# Reviewing a helical minibinder against FlbT

A tyrosine, offering both an aromatic ring and a hydrogen-bonding hydroxyl, sits between a lysine and a glutamate on a helical face of FlbT, the flagellar biosynthesis repressor of Pseudomonadota. This review follows mutants of a 71-residue minibinder modelled against that face. Every structure and outcome here comes from computation, and none from an assay.

Target sequence: MALKLSLKPGEKFVVNGAVIVNGDRRATLVLQNKASLLREKDIMQPDEVNTPVRHVYFPIMLMYMDEAGRKGYYEKFVLRMTELLGVVEDPEAKALCVAISQDVMEGEYYKALNKCKKLFVYEKERLNYVPGSVPEDTTGN

Starting binder: GLYRGLEEYAEGVSDPEFKEFVKEQIEKFKRENPDADARDVRSFLLTLELFAKLYEVSGGSPAELAKMLEE

Predicted structure:
Amino acid sequence: MALKLSLKPGEKFVVNGAVIVNGDRRATLVLQNKASLLREKDIMQPDEVNTPVRHVYFPIMLMYMDEAGRKGYYEKFVLRMTELLGVVEDPEAKALCVAISQDVMEGEYYKALNKCKKLFVYEKERLNYVPGSVPEDTTGN
Amino acid sequence: GLYRGLEEYAEGVSDPEFKEFVKEQIEKFKRENPDADARDVRSFLLTLELFAKLYEVSGGSPAELAKMLEE
Repeated sequence: MALKLSLKPGEKFVVNGAVIVNGDRRATLVLQNKASLLREKDIMQPDEVNTPVRHVYFPIMLMYMDEAGRKGYYEKFVLRMTELLGVVEDPEAKALCVAISQDVMEGEYYKALNKCKKLFVYEKERLNYVPGSVPEDTTGN
Repeated sequence: GLYRGLEEYAEGVSDPEFKEFVKEQIEKFKRENPDADARDVRSFLLTLELFAKLYEVSGGSPAELAKMLEE
């Protein structure tokens, strides 16, 4: 099954763990086979890490994209997932957290990221969550 | 010493099946990581705390948790 990718100048994407940056011109690529693909919109920036689920997504994304730093990203993932599991009450959200954790432990980072996308929906629907409203004072004044 | 946090964690586990799992994982960690430092022990403690939460929410299987520690 073929997939067409229309890429903006300078757009990043990740395919099968390889990070690729498009050049200075718009391009169209055709993927002839299935691949683990993160589009630029799926590549979270540090300043976007402002909700509990985003704090889980971000270290997983880095484990997928950056093998050299993977051990440190794993530790951050564990801390953030443990915190999330302490507040998640919905059975379907709990099941997703378990499945995400299993995927990460097995090195299936792309699968874990896709499951996190389902948790973003939970977070928005159930909590009416606004980015930047994470309780920061657990460490502060 | 070095392993006090792990031993205290294990003693605090109320579920006997999970407690036995935790004790087994601590002994395995000590055996496989003879040169572990305080950071390694802290990282392992964090993973055990995550597994406690996973066990609680999933209705837990120690075999599946052990599989997660294969790395």

The starting binder meets FlbT mainly through helix 3. At one end, binder R39 and D40 form salt bridges with target E75 and K71, while binder S43 and T47 hydrogen-bond to target E75 and Y74. Further along, binder L50, F51, K53, L54 and V57 cover a largely nonpolar surface. Each mutant is compared with the current lead, which at first is this starting design.

## 1. L54F

When L54F is applied, predicted binding stays about the same. In helix 3, leucine rests against target L85, V98 and S101. Phenylalanine keeps those partners and reaches target M105, while the backbone of binder M68 gains a hydrogen bond to target Q102. The ring seems to fit, but the added contacts bring no clear benefit, and leucine stays.

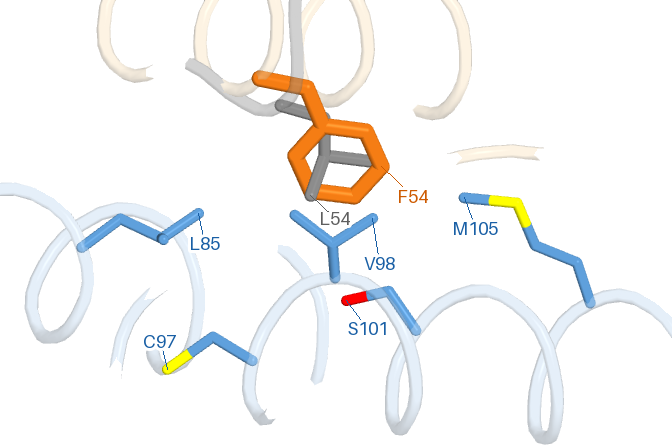
L54F with target L85, C97, V98, S101 and M105, showing the old side chain in gray, the new one in orange and target residues in blue. These views use one predicted model apiece and draw its polar contacts as dashes; a bond that most other predictions lack is treated as absent in the text.

## 2. R39K

The R39K mutant is predicted to be an equivalent binder. Arginine, early in helix 3, forms a salt bridge with target E75, whereas lysine finds no lasting partner despite carrying the same charge. This bridge probably contributes little on its own, and the current lead is unchanged.

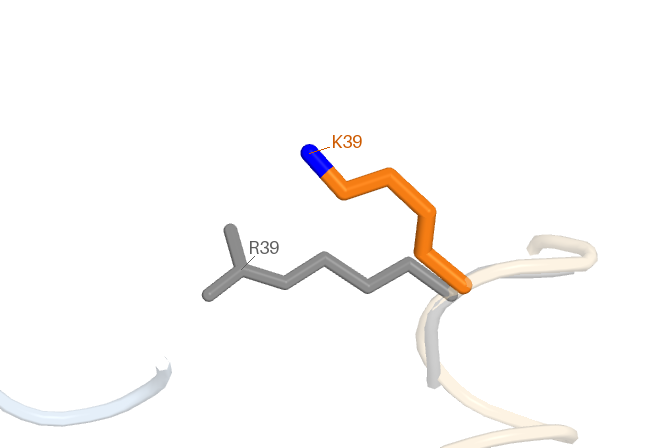
R39K, with the old binder laid onto the new pose and no target residue near enough to draw.

## 3. V57L

With V57L, modelled binding drops. Valine, late in helix 3, lies against target L85 and K94. The mutant cannot be placed reliably on FlbT, so its contacts are unknown. Leucine may reach too far for a space that suits the shorter valine, which is retained.

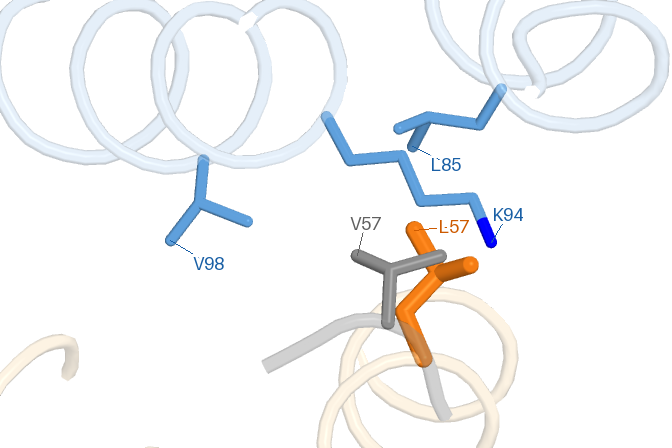
V57L beside target L85, K94 and V98.

## 4. K53Y

The K53Y mutation is computed to destabilize binding. This helix 3 lysine leans on target L85, presumably through the hydrocarbon part of its side chain. The mutant has no trustworthy bound arrangement to inspect, but a rigid ring may fit poorly where a flexible chain can adapt. Lysine stays.

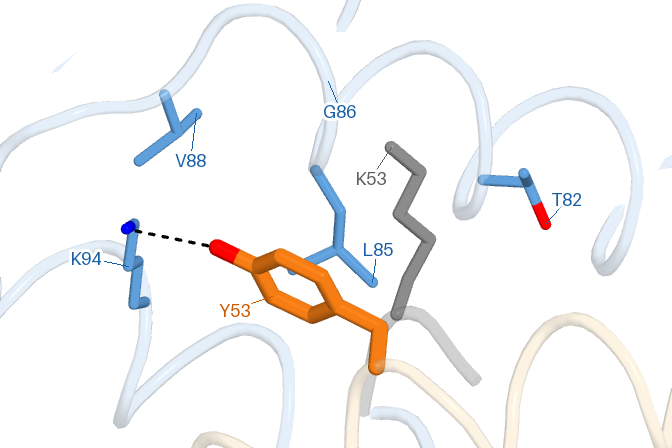
K53Y among target T82, L85, G86, V88 and K94.

## 5. D40R

Introducing D40R leaves predicted affinity essentially unchanged. Reversing this helix 3 charge removes the salt bridge to target K71, and arginine makes no stable replacement. Elsewhere, the binder's terminal E71 comes against target E106, bringing negative charges together. The bridge appears dispensable in this setting, but the mutation offers no advantage and is set aside.

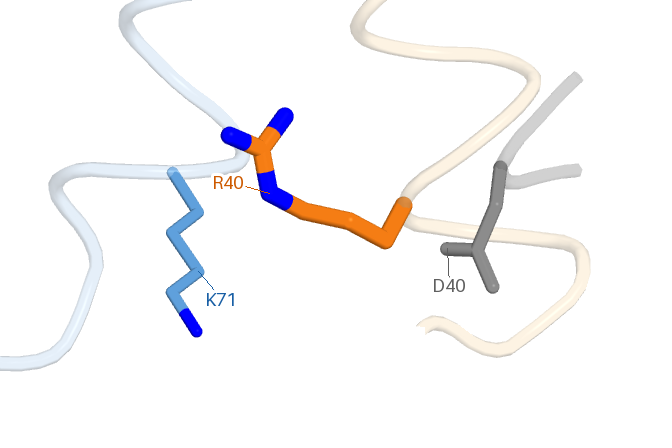
D40R beside target K71.

## 6. S43I

With S43I, the predicted interaction is greatly reinforced. Serine in helix 3 offers a hydrogen bond to target E75. Isoleucine gives that up and nestles against target K71, Y74 and E75, while binder L46 gains contact with target L79.

Although this patch carries charges, the tyrosine ring and the hydrocarbon stems of lysine and glutamate provide nonpolar surface. Covering it is probably worth more than a hydrogen bond that water can also supply. This mutant becomes the current lead.

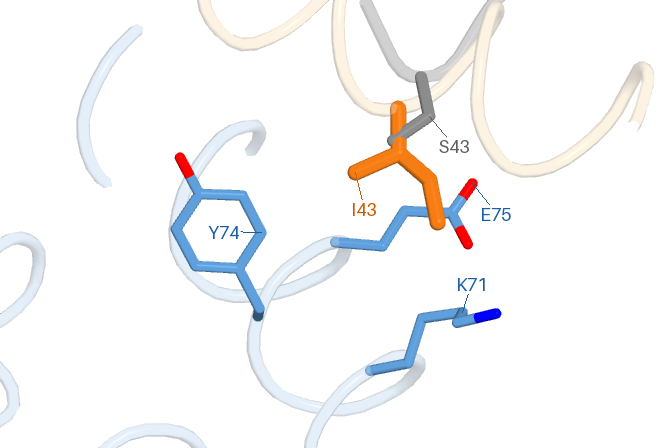
S43I with target K71, Y74 and E75.

## 7. F51L

When F51L is applied, binding is expected to persist much as before. Phenylalanine and leucine both meet target M105 from helix 3, suggesting that this contact does not require an aromatic ring. The current lead keeps F51.

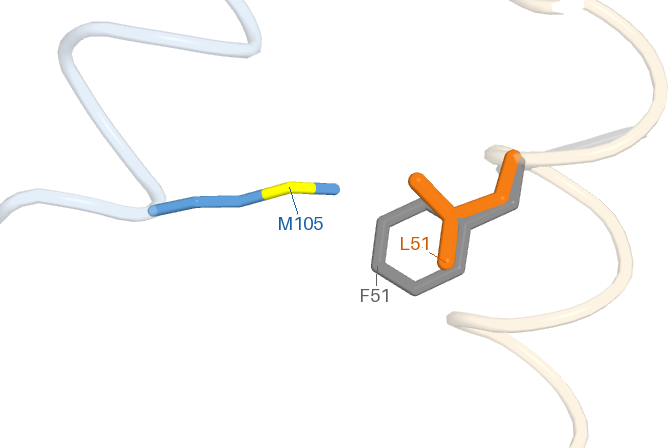
F51L beside target M105.

## 8. M68H

The computed verdict on M68H is a comparable binder. From helix 4, histidine touches target Q102 just as methionine does, although binder V57 loses contact with target L85. A polar glutamine plausibly accepts either neighbour. The mutation is not carried forward.

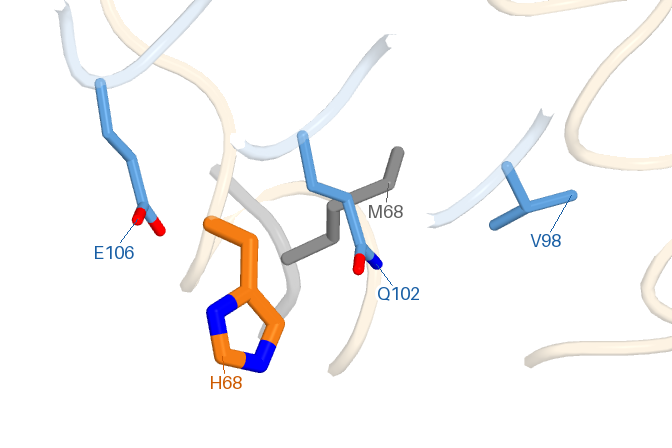
M68H with target V98, Q102 and E106.

## 9. R4K

With R4K, modelled binding holds steady. Neither side chain at this helix 1 position engages FlbT consistently, and the positive charge is preserved, so the interface has little reason to respond. R4 remains.

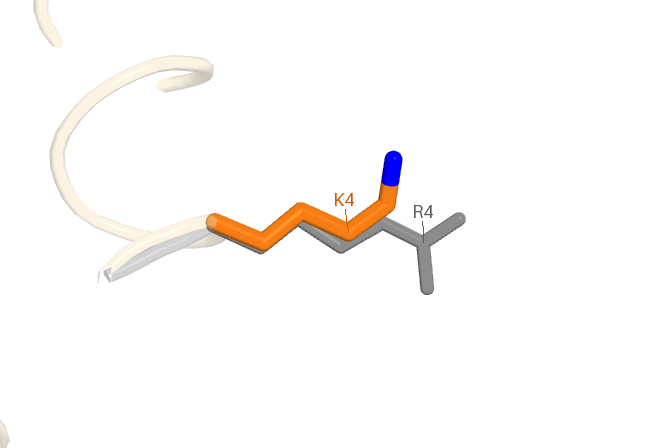
R4K, with no target residue close enough to show.

## 10. L50R

The L50R mutation is predicted to be severely destabilizing for binding. Leucine sits in the middle of helix 3 against target V78 and M81, and no dependable placement emerges for the arginine mutant. The likely cost is forcing a long, charged group onto a hydrophobic patch, where it would shed water without compensation. The current lead keeps leucine.

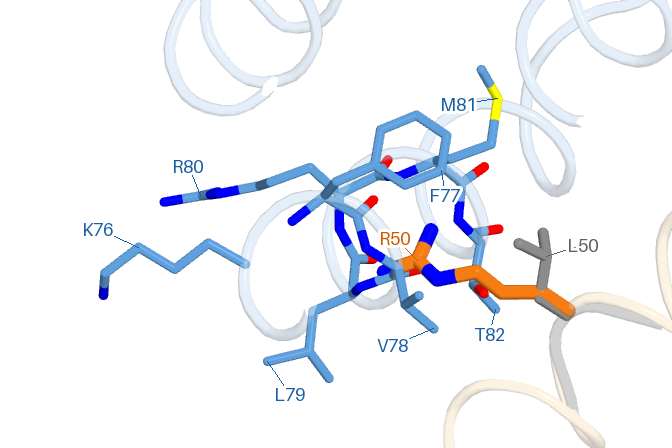
L50R laid onto the earlier design's pose, with target residues K76 through T82, including V78 and M81.

## 11. L54I

Introducing L54I increases predicted affinity. Leucine touches target L85, V98 and S101, whereas isoleucine retains only V98. Next to it on helix 3, binder K53 gains contact with target G86.

The contacts alone do not explain the gain. Since the larger phenylalanine makes no clear difference in the earlier background, shape may matter more than reach, with branching near the backbone perhaps letting the helix settle differently. L54I joins S43I in the current lead.

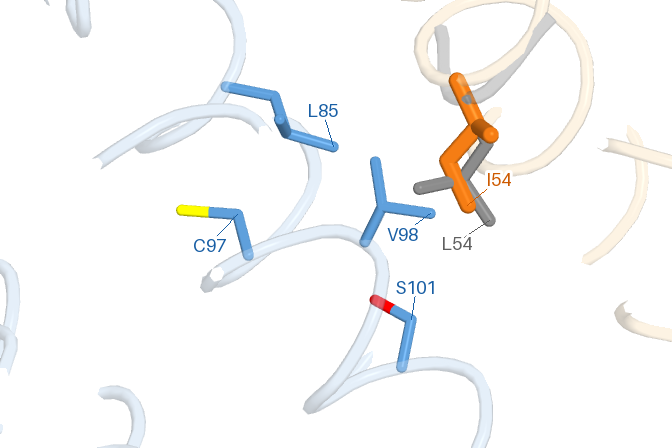
L54I with target L85, C97, V98 and S101.

## 12. E71N

Under E71N, the modelled interaction is undisturbed. The binder's last residue, in a loop, lies against target E106 as glutamate and only grazes it as asparagine. This peripheral contact seems to count for little, and glutamate stays.

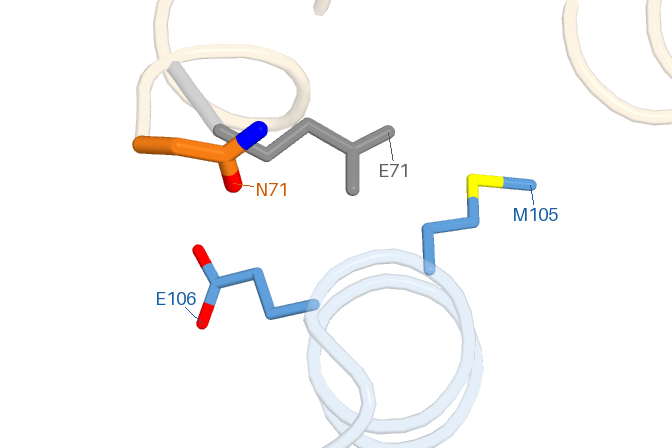
Binder mutation E71N near target M105 and E106.

## 13. E49K

When E49K is applied, predicted binding remains level. Both side chains merely brush target T82 from helix 3. With no charged partner engaged, the sign of the charge apparently matters little here, and the mutation is not kept.

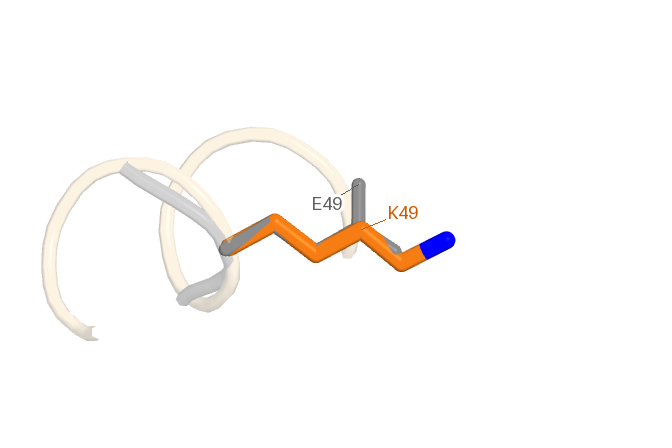
E49K, with no target residue within drawing distance.

## 14. G60K

The G60K mutant is predicted to be an improved binder. Glycine, in the loop after helix 3, has no sustained contact with FlbT, while lysine reaches target V98. Meanwhile, binder K53 parts from target G86, and binder M68 from target S101.

Valine cannot form a salt bridge, so the benefit may come from lysine's hydrocarbon stem covering nonpolar surface. Replacing glycine could also restrain the loop. G60K is carried forward with S43I and L54I.

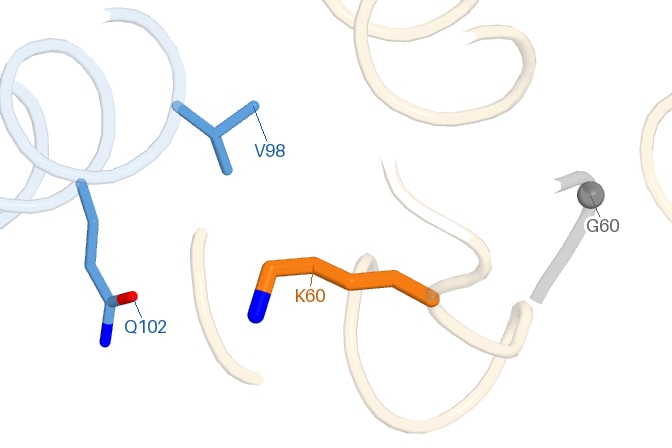
G60K with target V98 and Q102, the old binder laid onto the new pose.

## 15. E71K

With E71K, computed binding shows little change. In the current lead, the binder's terminal glutamate touches the similarly charged target E106. Lysine removes that potential repulsion but forms no steady contact of its own, and binder L46 loses contact with target E75. A mobile, solvent-exposed chain end may blunt any charge effect. The current lead stands.

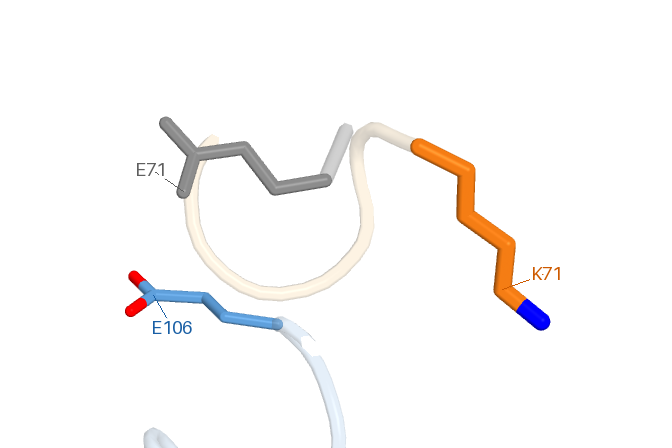
Binder mutation E71K beside target E106.

## 16. I43K

The I43K mutation destabilizes binding in the prediction. Isoleucine in helix 3 spans target K71, Y74 and E75, but lysine holds only Y74. The salt bridge from binder D40 to target K71 also disappears, as does the contact of binder L46 with target V78.

Repulsion from target K71 may contribute. Taken with the serine result, this suggests that the patch prefers a branched hydrophobic side chain to a small polar or long cationic one. Isoleucine is retained.

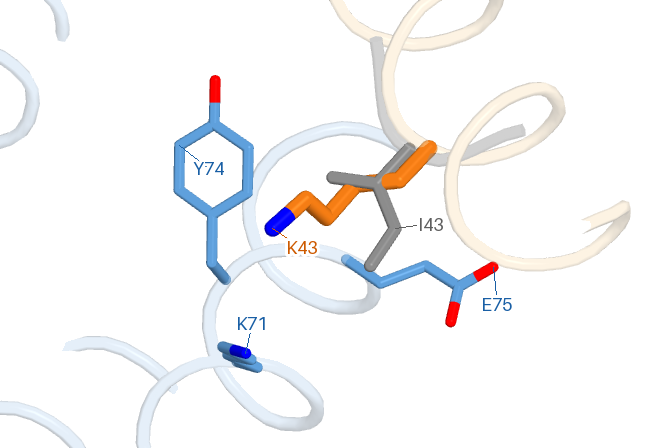
I43K with target K71, Y74 and E75.

## 17. E71N

Introducing E71N, now alongside G60K, leaves predicted affinity about where it is. Asparagine keeps the terminal contact with target E106 without the like-charge pairing, while binder L46 loses contact with target E75. Relieving the apparent repulsion again brings no clear benefit, so the mutation is not adopted.

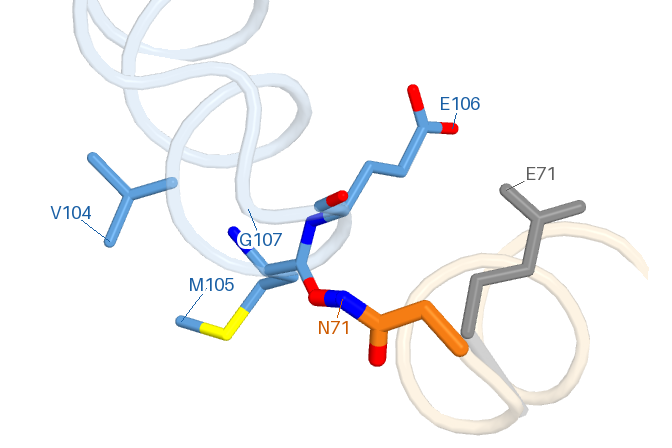
Binder mutation E71N with target V104, M105, E106 and G107.

## The resulting design and what FlbT favors

The best design overall combines S43I, L54I and G60K. Its interface is modelled with confidence, and its predicted binding is far better than that of the starting binder.

Final binder: GLYRGLEEYAEGVSDPEFKEFVKEQIEKFKRENPDADARDVRIFLLTLELFAKIYEVSGKSPAELAKMLEE

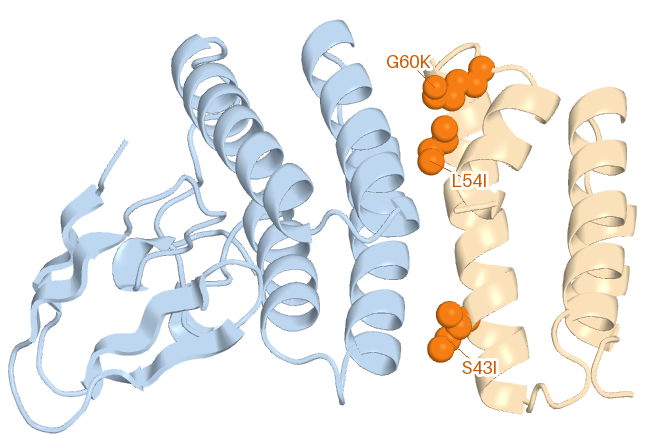
The whole final complex, with the target in pale blue, the binder in pale orange and the side chains changed by S43I, L54I and G60K as orange spheres.

The predictions favor a helix that lays a well-fitted hydrophobic stripe across FlbT. Binder position 43 does best with isoleucine against target Y74 and its charged neighbours, and position 50 calls for a nonpolar residue such as leucine over target V78 and M81. Toward target K94 and V98, the preferred binder residues are the beta-branched I54 and V57, with K60 extending coverage from the loop. Either phenylalanine or leucine at binder position 51 serves against target M105.

Polar contacts border this stripe. Binder R39 and R42 pair with target E75, binder D40 pairs with target K71, and binder T47 hydrogen-bonds to target Y74. The R39 and D40 bridges each appear dispensable in the starting design, while R42 and T47 remain untested. The mutations tried at binder positions 4, 49, 68 and 71 make little difference.

The predictions argue most strongly against arginine at binder position 50, and also against serine or lysine at 43, tyrosine at 53 and leucine at 57. Overall, they favor nonpolar side chains shaped to this surface, and do not reward bulk for its own sake.